# Side-chain replacements in a minibinder against MobC

A tyrosine projects from a helix of MobC, the molybdopterin-guanine dinucleotide biosynthesis protein of Enterobacterales, into a site that mixes aliphatic, polar and charged side chains. A helical minibinder of 94 residues lies across this site. All structures and outcomes described here come from computation, and none is measured in the laboratory.

Target sequence: MSVKKTKDRVLTCRVSHEDFEKLEQMIADAGMSKSEYFRDVVINKKAEINVIVKDMQSLIFYYNKASNNLNQIAYKANSAHLENRISESLYGRVLNALIDIRSLLLKGVQDADKS

Starting binder sequence: SSEVRILLSKAIVVVVVTYNALAEKLLKVIDDGDLDGIEKTLQLIDEALDIVEKMGELAEAIEAAGDNKEAVKKLMKALKDEIEKLKKVKSMVN

A model of the two together, with the target as the first chain:
Amino acid sequence: MSVKKTKDRVLTCRVSHEDFEKLEQMIADAGMSKSEYFRDVVINKKAEINVIVKDMQSLIFYYNKASNNLNQIAYKANSAHLENRISESLYGRVLNALIDIRSLLLKGVQDADKS
Amino acid sequence: SSEVRILLSKAIVVVVVTYNALAEKLLKVIDDGDLDGIEKTLQLIDEALDIVEKMGELAEAIEAAGDNKEAVKKLMKALKDEIEKLKKVKSMVN
Repeated sequence: MSVKKTKDRVLTCRVSHEDFEKLEQMIADAGMSKSEYFRDVVINKKAEINVIVKDMQSLIFYYNKASNNLNQIAYKANSAHLENRISESLYGRVLNALIDIRSLLLKGVQDADKS
Repeated sequence: SSEVRILLSKAIVVVVVTYNALAEKLLKVIDDGDLDGIEKTLQLIDEALDIVEKMGELAEAIEAAGDNKEAVKKLMKALKDEIEKLKKVKSMVN
């Protein structure tokens, strides 16, 4: 026996325990207060944007780490090859892998930047 | 299309995170002079490439399916399955 009353600026509803736990998790993932989350989701649809921004921050972080590692890999592989610690064949396969990794990282960033 | 856009963004993040882990591992095995580690890491990179190419094909098919909601649902499930395969490759890096 629940009556919804929306005559003023108060919005109330009843939810199952399971739905409440899901809502609490969604609010926690967004990094907002409950009031901010409710207003942004209902009025501005901002919660979807915050999820996308969080994924983009992770993308930028890992892209930068990978780019730095590619430069170091190229340097160390060249040194190892000059010192005869890896074969010319293995050195070439490492360089090809660097090209492949760089190409896929750039494509991933370009696709993520698509709007 | 909001659900599709979120899935595609997640796919891109998983790709970038996976290749970062592979690059870190490749750097470590080269620095350590671990020839077997280099071979295994290169094999994982090749496996990841195959999965990512399939993910790209699925993303294009989702866009081509347009308003066909049943086709989009099936393609999104297939894309989610490929994302899980890529996460498995990442877990094998260490």

The tyrosine is Y62. Helix 1 of the binder passes over it, running from target E48 to K76 and A77, while helix 2 follows the target from L90 to L104. Each round makes one replacement in the binder and compares the variant with the current lead, the best design up to that point.

## 1. E63D

E63D, in helix 2, leaves predicted binding about the same. Neither glutamate nor the shorter aspartate keeps a steady contact with the target, and the negative charge is preserved. The starting design remains the current lead.

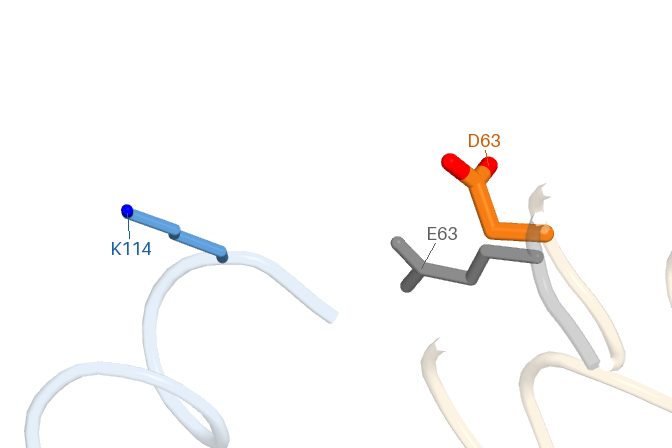
E63D near target K114, with the old side chain in gray, the new one in orange and the target residue in blue. Each close-up shows one of several predicted models, with close polar atoms joined by dashes; the text counts only contacts that most of the models share.

## 2. V16A

The helix 1 variant V16A is predicted to bind more tightly and becomes the current lead. Valine presses against target L59, Y62, Y63 and L105, whereas alanine only grazes L59, Y62 and L105. Elsewhere, binder S9 gains a hydrogen bond to target D55. The smaller side chain may let the helix settle more comfortably against a crowded patch.

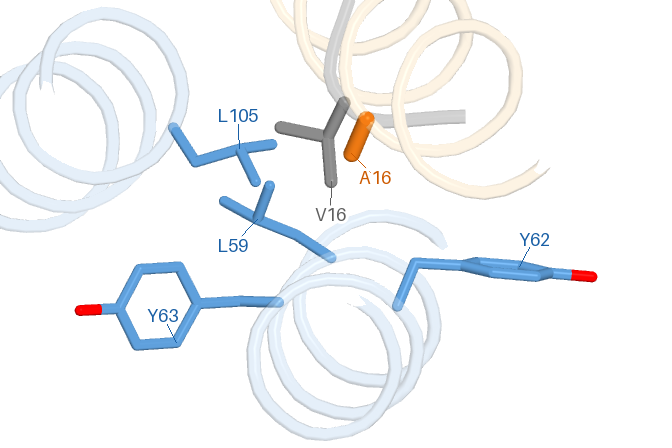
V16A with target L59, Y62, Y63 and L105.

## 3. R5V

R5V, near the start of helix 1, ranks worse and is dropped. Arginine only brushes target I52, while valine rests against it. This added hydrophobic contact apparently fails to compensate for losing a long, positively charged side chain near target E48.

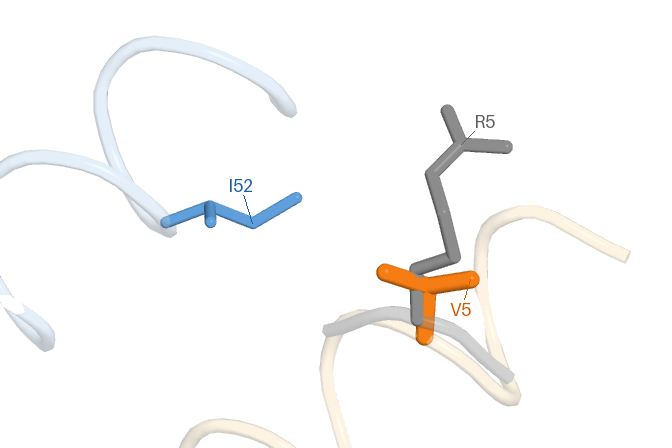
R5V beside target I52.

## 4. I30E

With I30E, the design is far less likely to bind, by the model, and the current lead stands. Isoleucine, late in helix 1, sits against target K76, A77 and V94. The variant cannot be placed reliably on the target, so its contacts are unknown. A plausible cause is the cost of burying a carboxylate in a largely nonpolar patch.

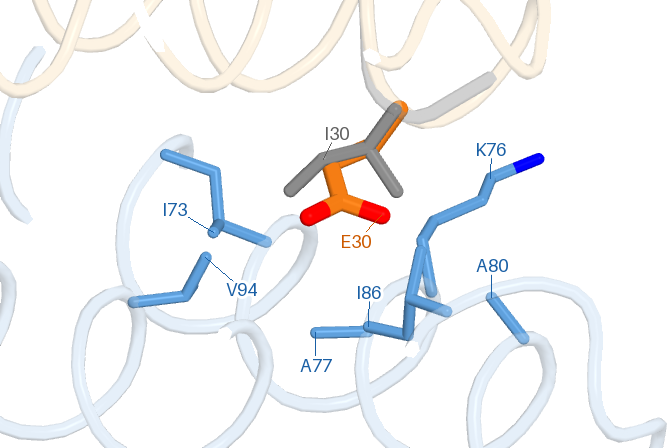
I30E laid onto the earlier design's pose, with target I73, K76, A77, A80, I86 and V94.

## 5. V93I

V93I makes no appreciable difference to the ranking and is not kept. This binder position lies in helix 3, away from the target, and neither valine nor the slightly larger isoleucine forms a lasting contact across the interface.

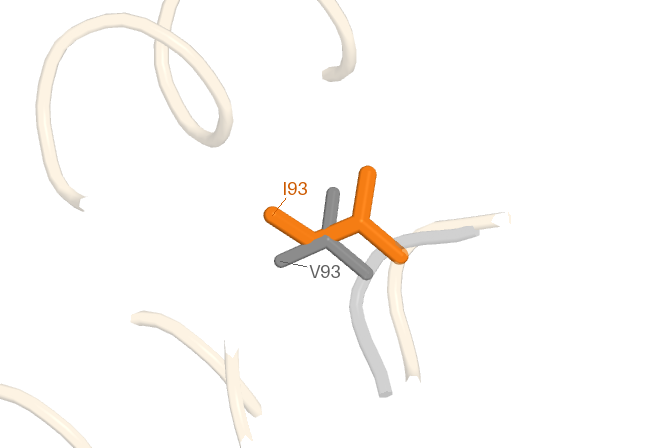
V93I, with no target residue close enough to be drawn.

## 6. E24Y

The helix 1 replacement E24Y is predicted to weaken binding, so glutamate stays. Its salt bridge to target K65 gives way to a glancing contact between tyrosine and target N69. Binder I6 and V13 gain contacts, but S2 loses its hydrogen bond to target E48 and N20 loses contact with target K65. A neutral ring seems a poor substitute for the charge pair.

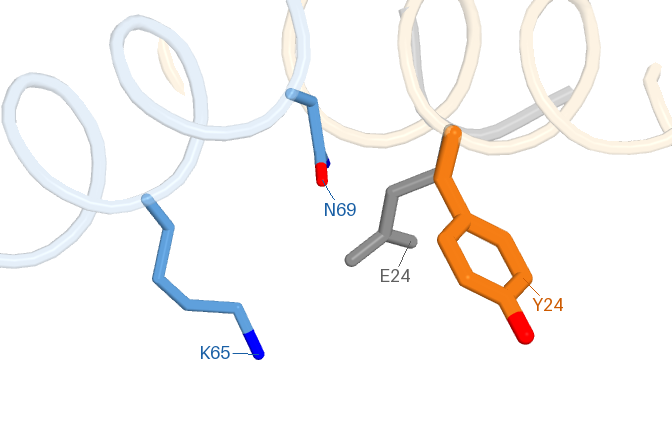
E24Y with target K65 and N69.

## 7. L35E

L35E, early in helix 2, is expected to give a weaker binder and is set aside. Leucine lies just within reach of target R85, I86 and L90. Glutamate makes fuller contact with I86 and L90 but forms no salt bridge, so the penalty may come from holding an unpaired charge against hydrophobic side chains.

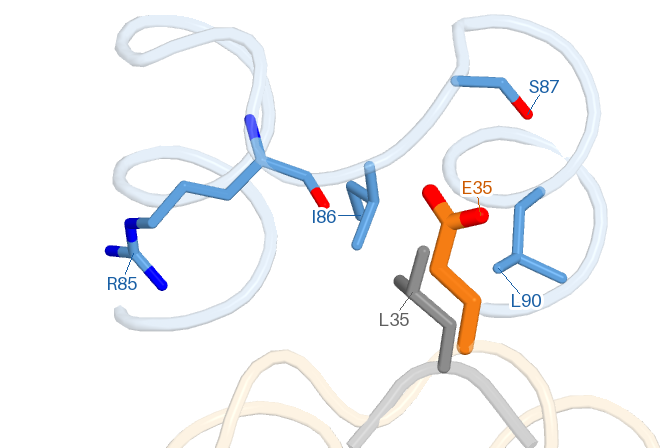
L35E with target R85, I86, S87 and L90.

## 8. Q43D

Q43D, in helix 2, is predicted to strengthen binding and joins V16A in the current lead. Glutamine has no steady partner, whereas aspartate forms a salt bridge with target R93. Binder D46 also pairs with that arginine as E39 lets go of it, and binder L35 settles against target I86. Acids about one helical turn apart probably suit the broad guanidinium group better than the earlier arrangement.

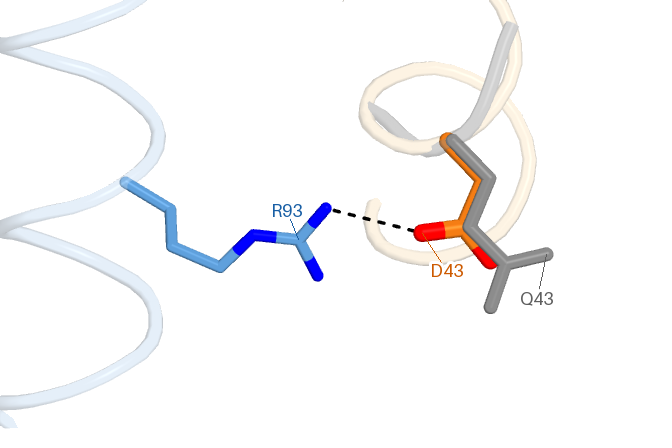
Q43D beside target R93.

## 9. L27M

The helix 1 variant L27M ranks far worse and is discarded. Leucine lies against target Q72, I73 and K76, and methionine keeps these neighbors while also reaching N69. Binder N20 gains hydrogen bonds, but I12 parts from target G108 and I30 from target V94. The longer, more flexible chain may disturb the seating of the helix, although the contacts do not explain so large a drop.

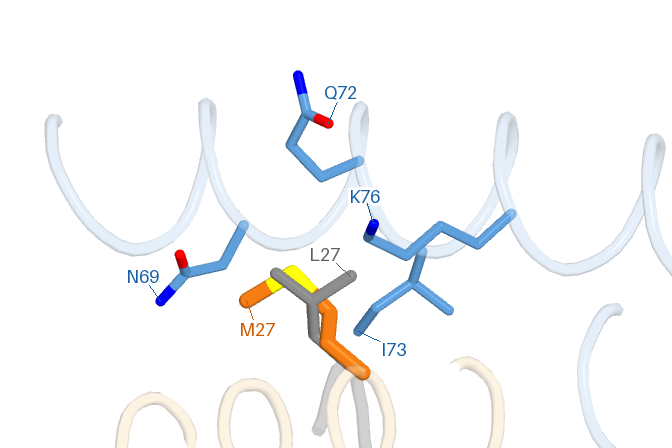
L27M with target N69, Q72, I73 and K76.

## 10. I45K

Predicted binding is essentially unchanged by I45K in helix 2, and the current lead keeps isoleucine. Lysine preserves the contact with target A97 and adds a salt bridge to D100. Meanwhile, binder L49 loses contact with that aspartate and S2 loses its hydrogen bond to target E48, so gains and losses may cancel.

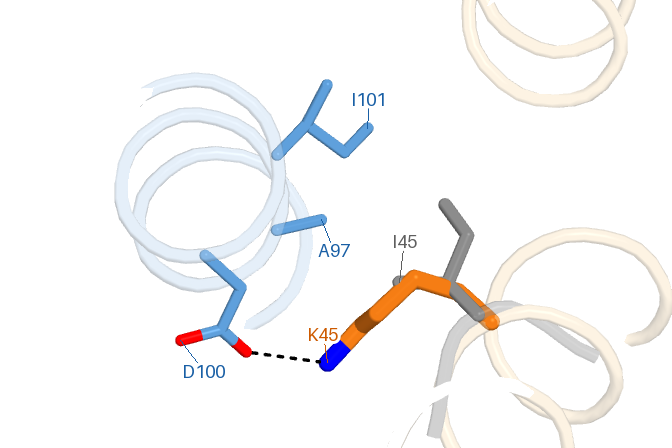
I45K with target A97, D100 and I101.

## 11. R5K

R5K ranks level with the current lead and is not adopted. In this lead, the helix 1 arginine lies along target E48 and forms a salt bridge with it. Lysine does both as well, suggesting that either long, basic side chain serves here.

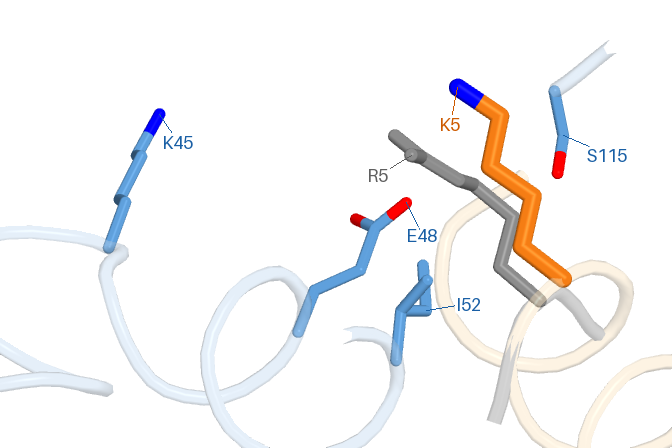
R5K with target K45, E48, I52 and S115.

## 12. K10Y

K10Y, in helix 1, is predicted to bind more weakly and is not carried forward. Lysine and tyrosine each only skim target D55, but in the variant binder S9 loses its hydrogen bond to that residue and R5 no longer lies closely against target E48. Removing a positive charge near these acids may loosen this end of the helix.

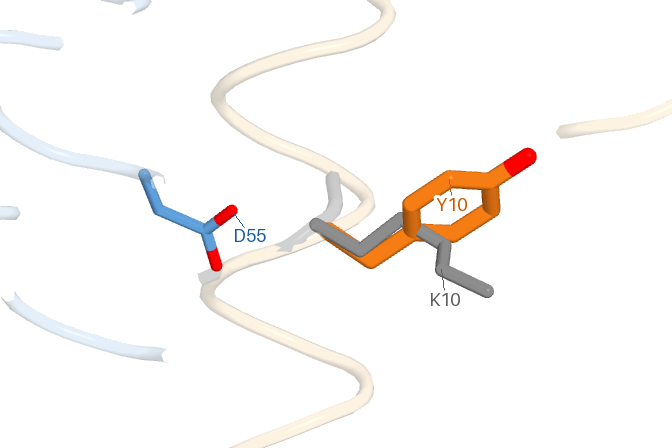
K10Y beside target D55.

## 13. R5F

By the model, R5F makes the design less likely to bind, and arginine is retained. Phenylalanine leans on target I52 and S115, giving up the salt bridge to E48, and the hydrogen bond from binder S9 to target D55 also disappears. Together with the valine and lysine variants, this suggests that positive charge matters more at position 5 than hydrophobic contact.

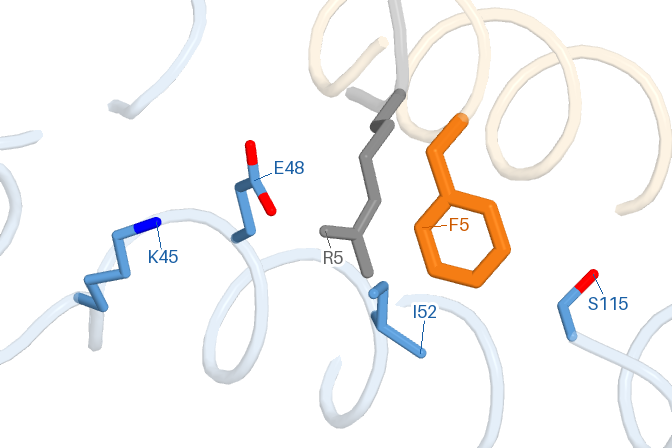
R5F with target K45, E48, I52 and S115.

## 14. I12N

The I12N variant is expected to be a stronger binder, making I12N/V16A/Q43D the current lead. Isoleucine, in helix 1, contacts target L59 and G108. Asparagine stays against L59 and reaches V109, forming a hydrogen bond to its backbone. A compact amide may suit this spot because main-chain polar groups are accessible among the hydrophobic side chains.

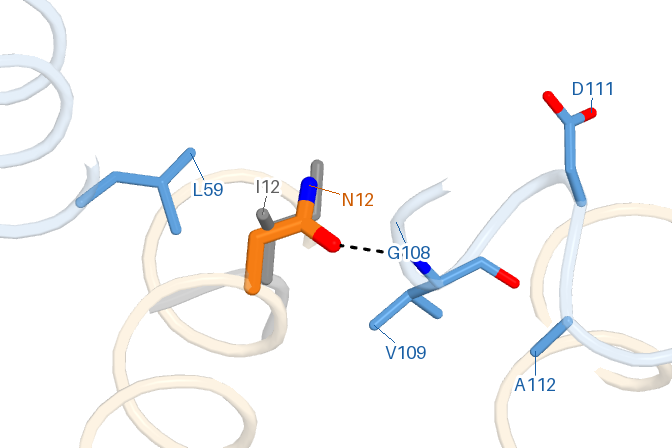
I12N with target L59, G108, V109, D111 and A112.

## 15. A16L

A16L ranks worse, so alanine stays in helix 1. Leucine turns alanine's light contacts with target L59, Y62 and L105 into close ones, and binder N20 gains a hydrogen bond to the backbone of target Y62. Both leucine and valine thus touch more of the target than alanine yet rank below it, which points to limited room here.

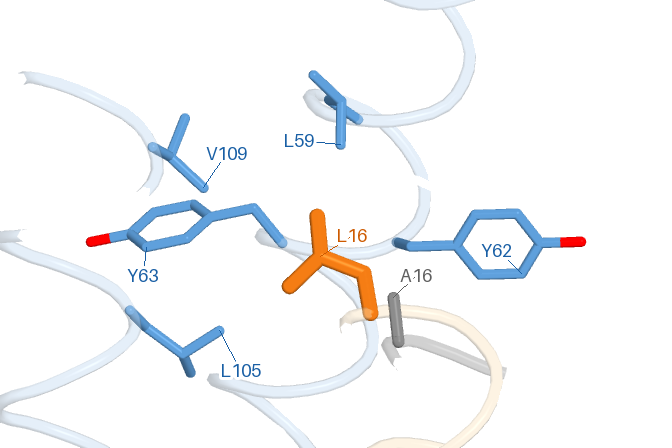
A16L with target L59, Y62, Y63, L105 and V109.

## 16. I6L

I6L is predicted neither to strengthen nor to weaken binding appreciably, and the current lead is unchanged. Both isomers rest against target E48 and V51 from the start of helix 1. This peripheral position appears indifferent to where the side chain branches.

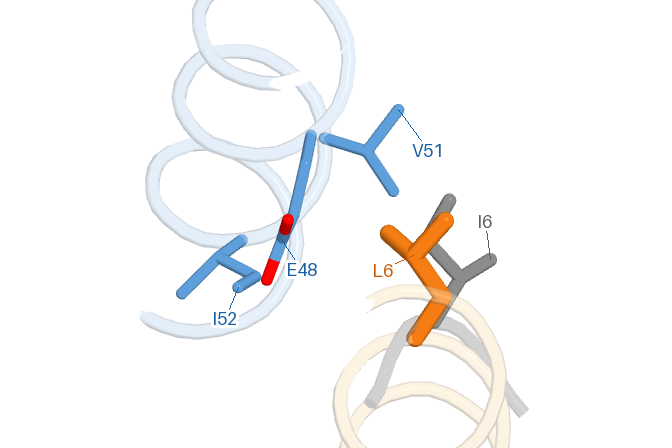
I6L with target E48, V51 and I52.

## 17. L49T

With L49T in helix 2, the design is predicted to bind far more tightly and becomes the current lead. Threonine keeps leucine's neighbors, target D100 and L104. The new contacts arise elsewhere, as binder Y19 reaches target L105 and binder E53 meets target L104. A smaller, more polar residue may sit better beside the aspartate and let both helices approach, though the contacts only partly account for the size of the gain.

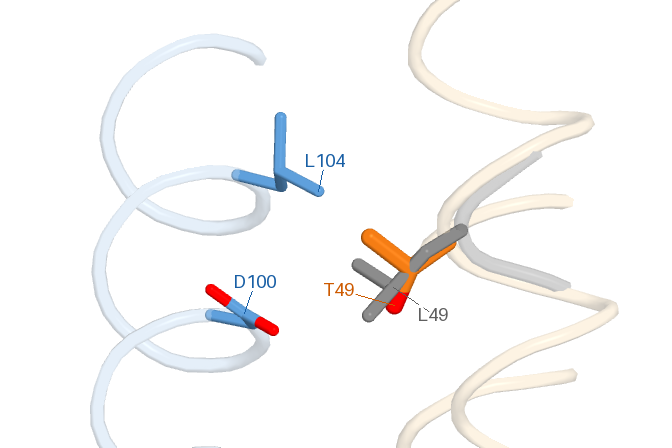
L49T with target D100 and L104.

## 18. L27F

L27F is expected to yield a weaker binder and is rejected. In the current lead, this helix 1 leucine contacts target Q72 and I73, and phenylalanine extends to K76 as well. However, binder N12, N20 and T49 lose close contact with target G108, A66 and D100, respectively. As with methionine, a longer reach seems to come at the expense of fit elsewhere.

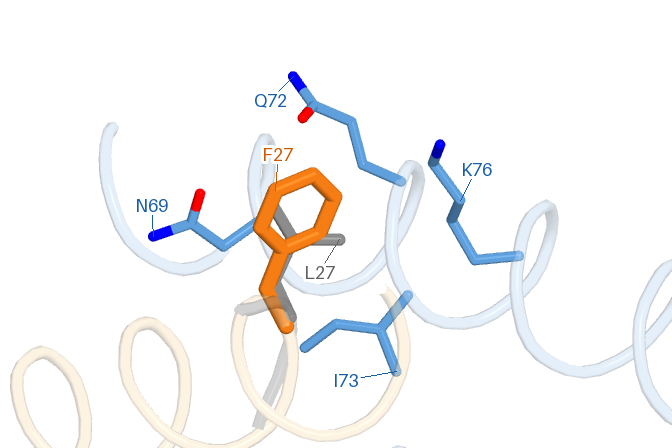
L27F with target N69, Q72, I73 and K76.

## The best design and what the target favors

The best design of the series is I12N/V16A/Q43D/L49T. It ranks far better than the start, and its interface is predicted with confidence.

Final binder sequence: SSEVRILLSKANVVVAVTYNALAEKLLKVIDDGDLDGIEKTLDLIDEATDIVEKMGELAEAIEAAGDNKEAVKKLMKALKDEIEKLKKVKSMVN

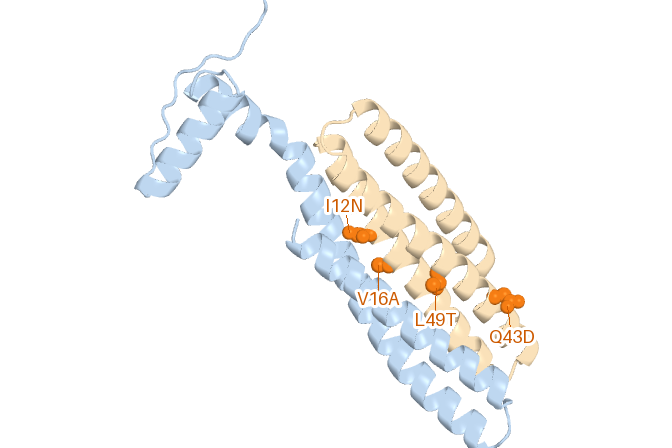
The whole final complex, with the target in pale blue, the binder in pale orange and the side chains that differ from the start as orange spheres.

In the middle of the interface, the predictions favor compact binder side chains: alanine over valine or leucine at position 16, threonine over leucine at 49, and asparagine over isoleucine at 12. The asparagine's hydrogen bond to target V109 is absent from the final model, where it contacts L59 and G108, so that bond should not be assumed essential. Nearby, binder V17 and N20 meet target Y62, and Y19 covers target I101, L104 and L105, although these binder positions are untested.

Toward the end of helix 1, the predictions favor branched aliphatic residues, with leucine at 27 against target Q72 and I73, and isoleucine at 30 against K76 and A77. They also favor complementary charges: arginine or lysine at binder position 5 for target E48, lysine at 10 near D55, glutamate at 24 for K65, and aspartate at 43, alongside binder D46, for R93. A further salt bridge from position 45 brings no predicted benefit.

By the model, a binder for this site should avoid glutamate at the hydrophobic positions 30 and 35, uncharged replacements of the kind tried at 5, 10 and 24, and longer or bulkier side chains at 16 and 27, even when they touch more of the target.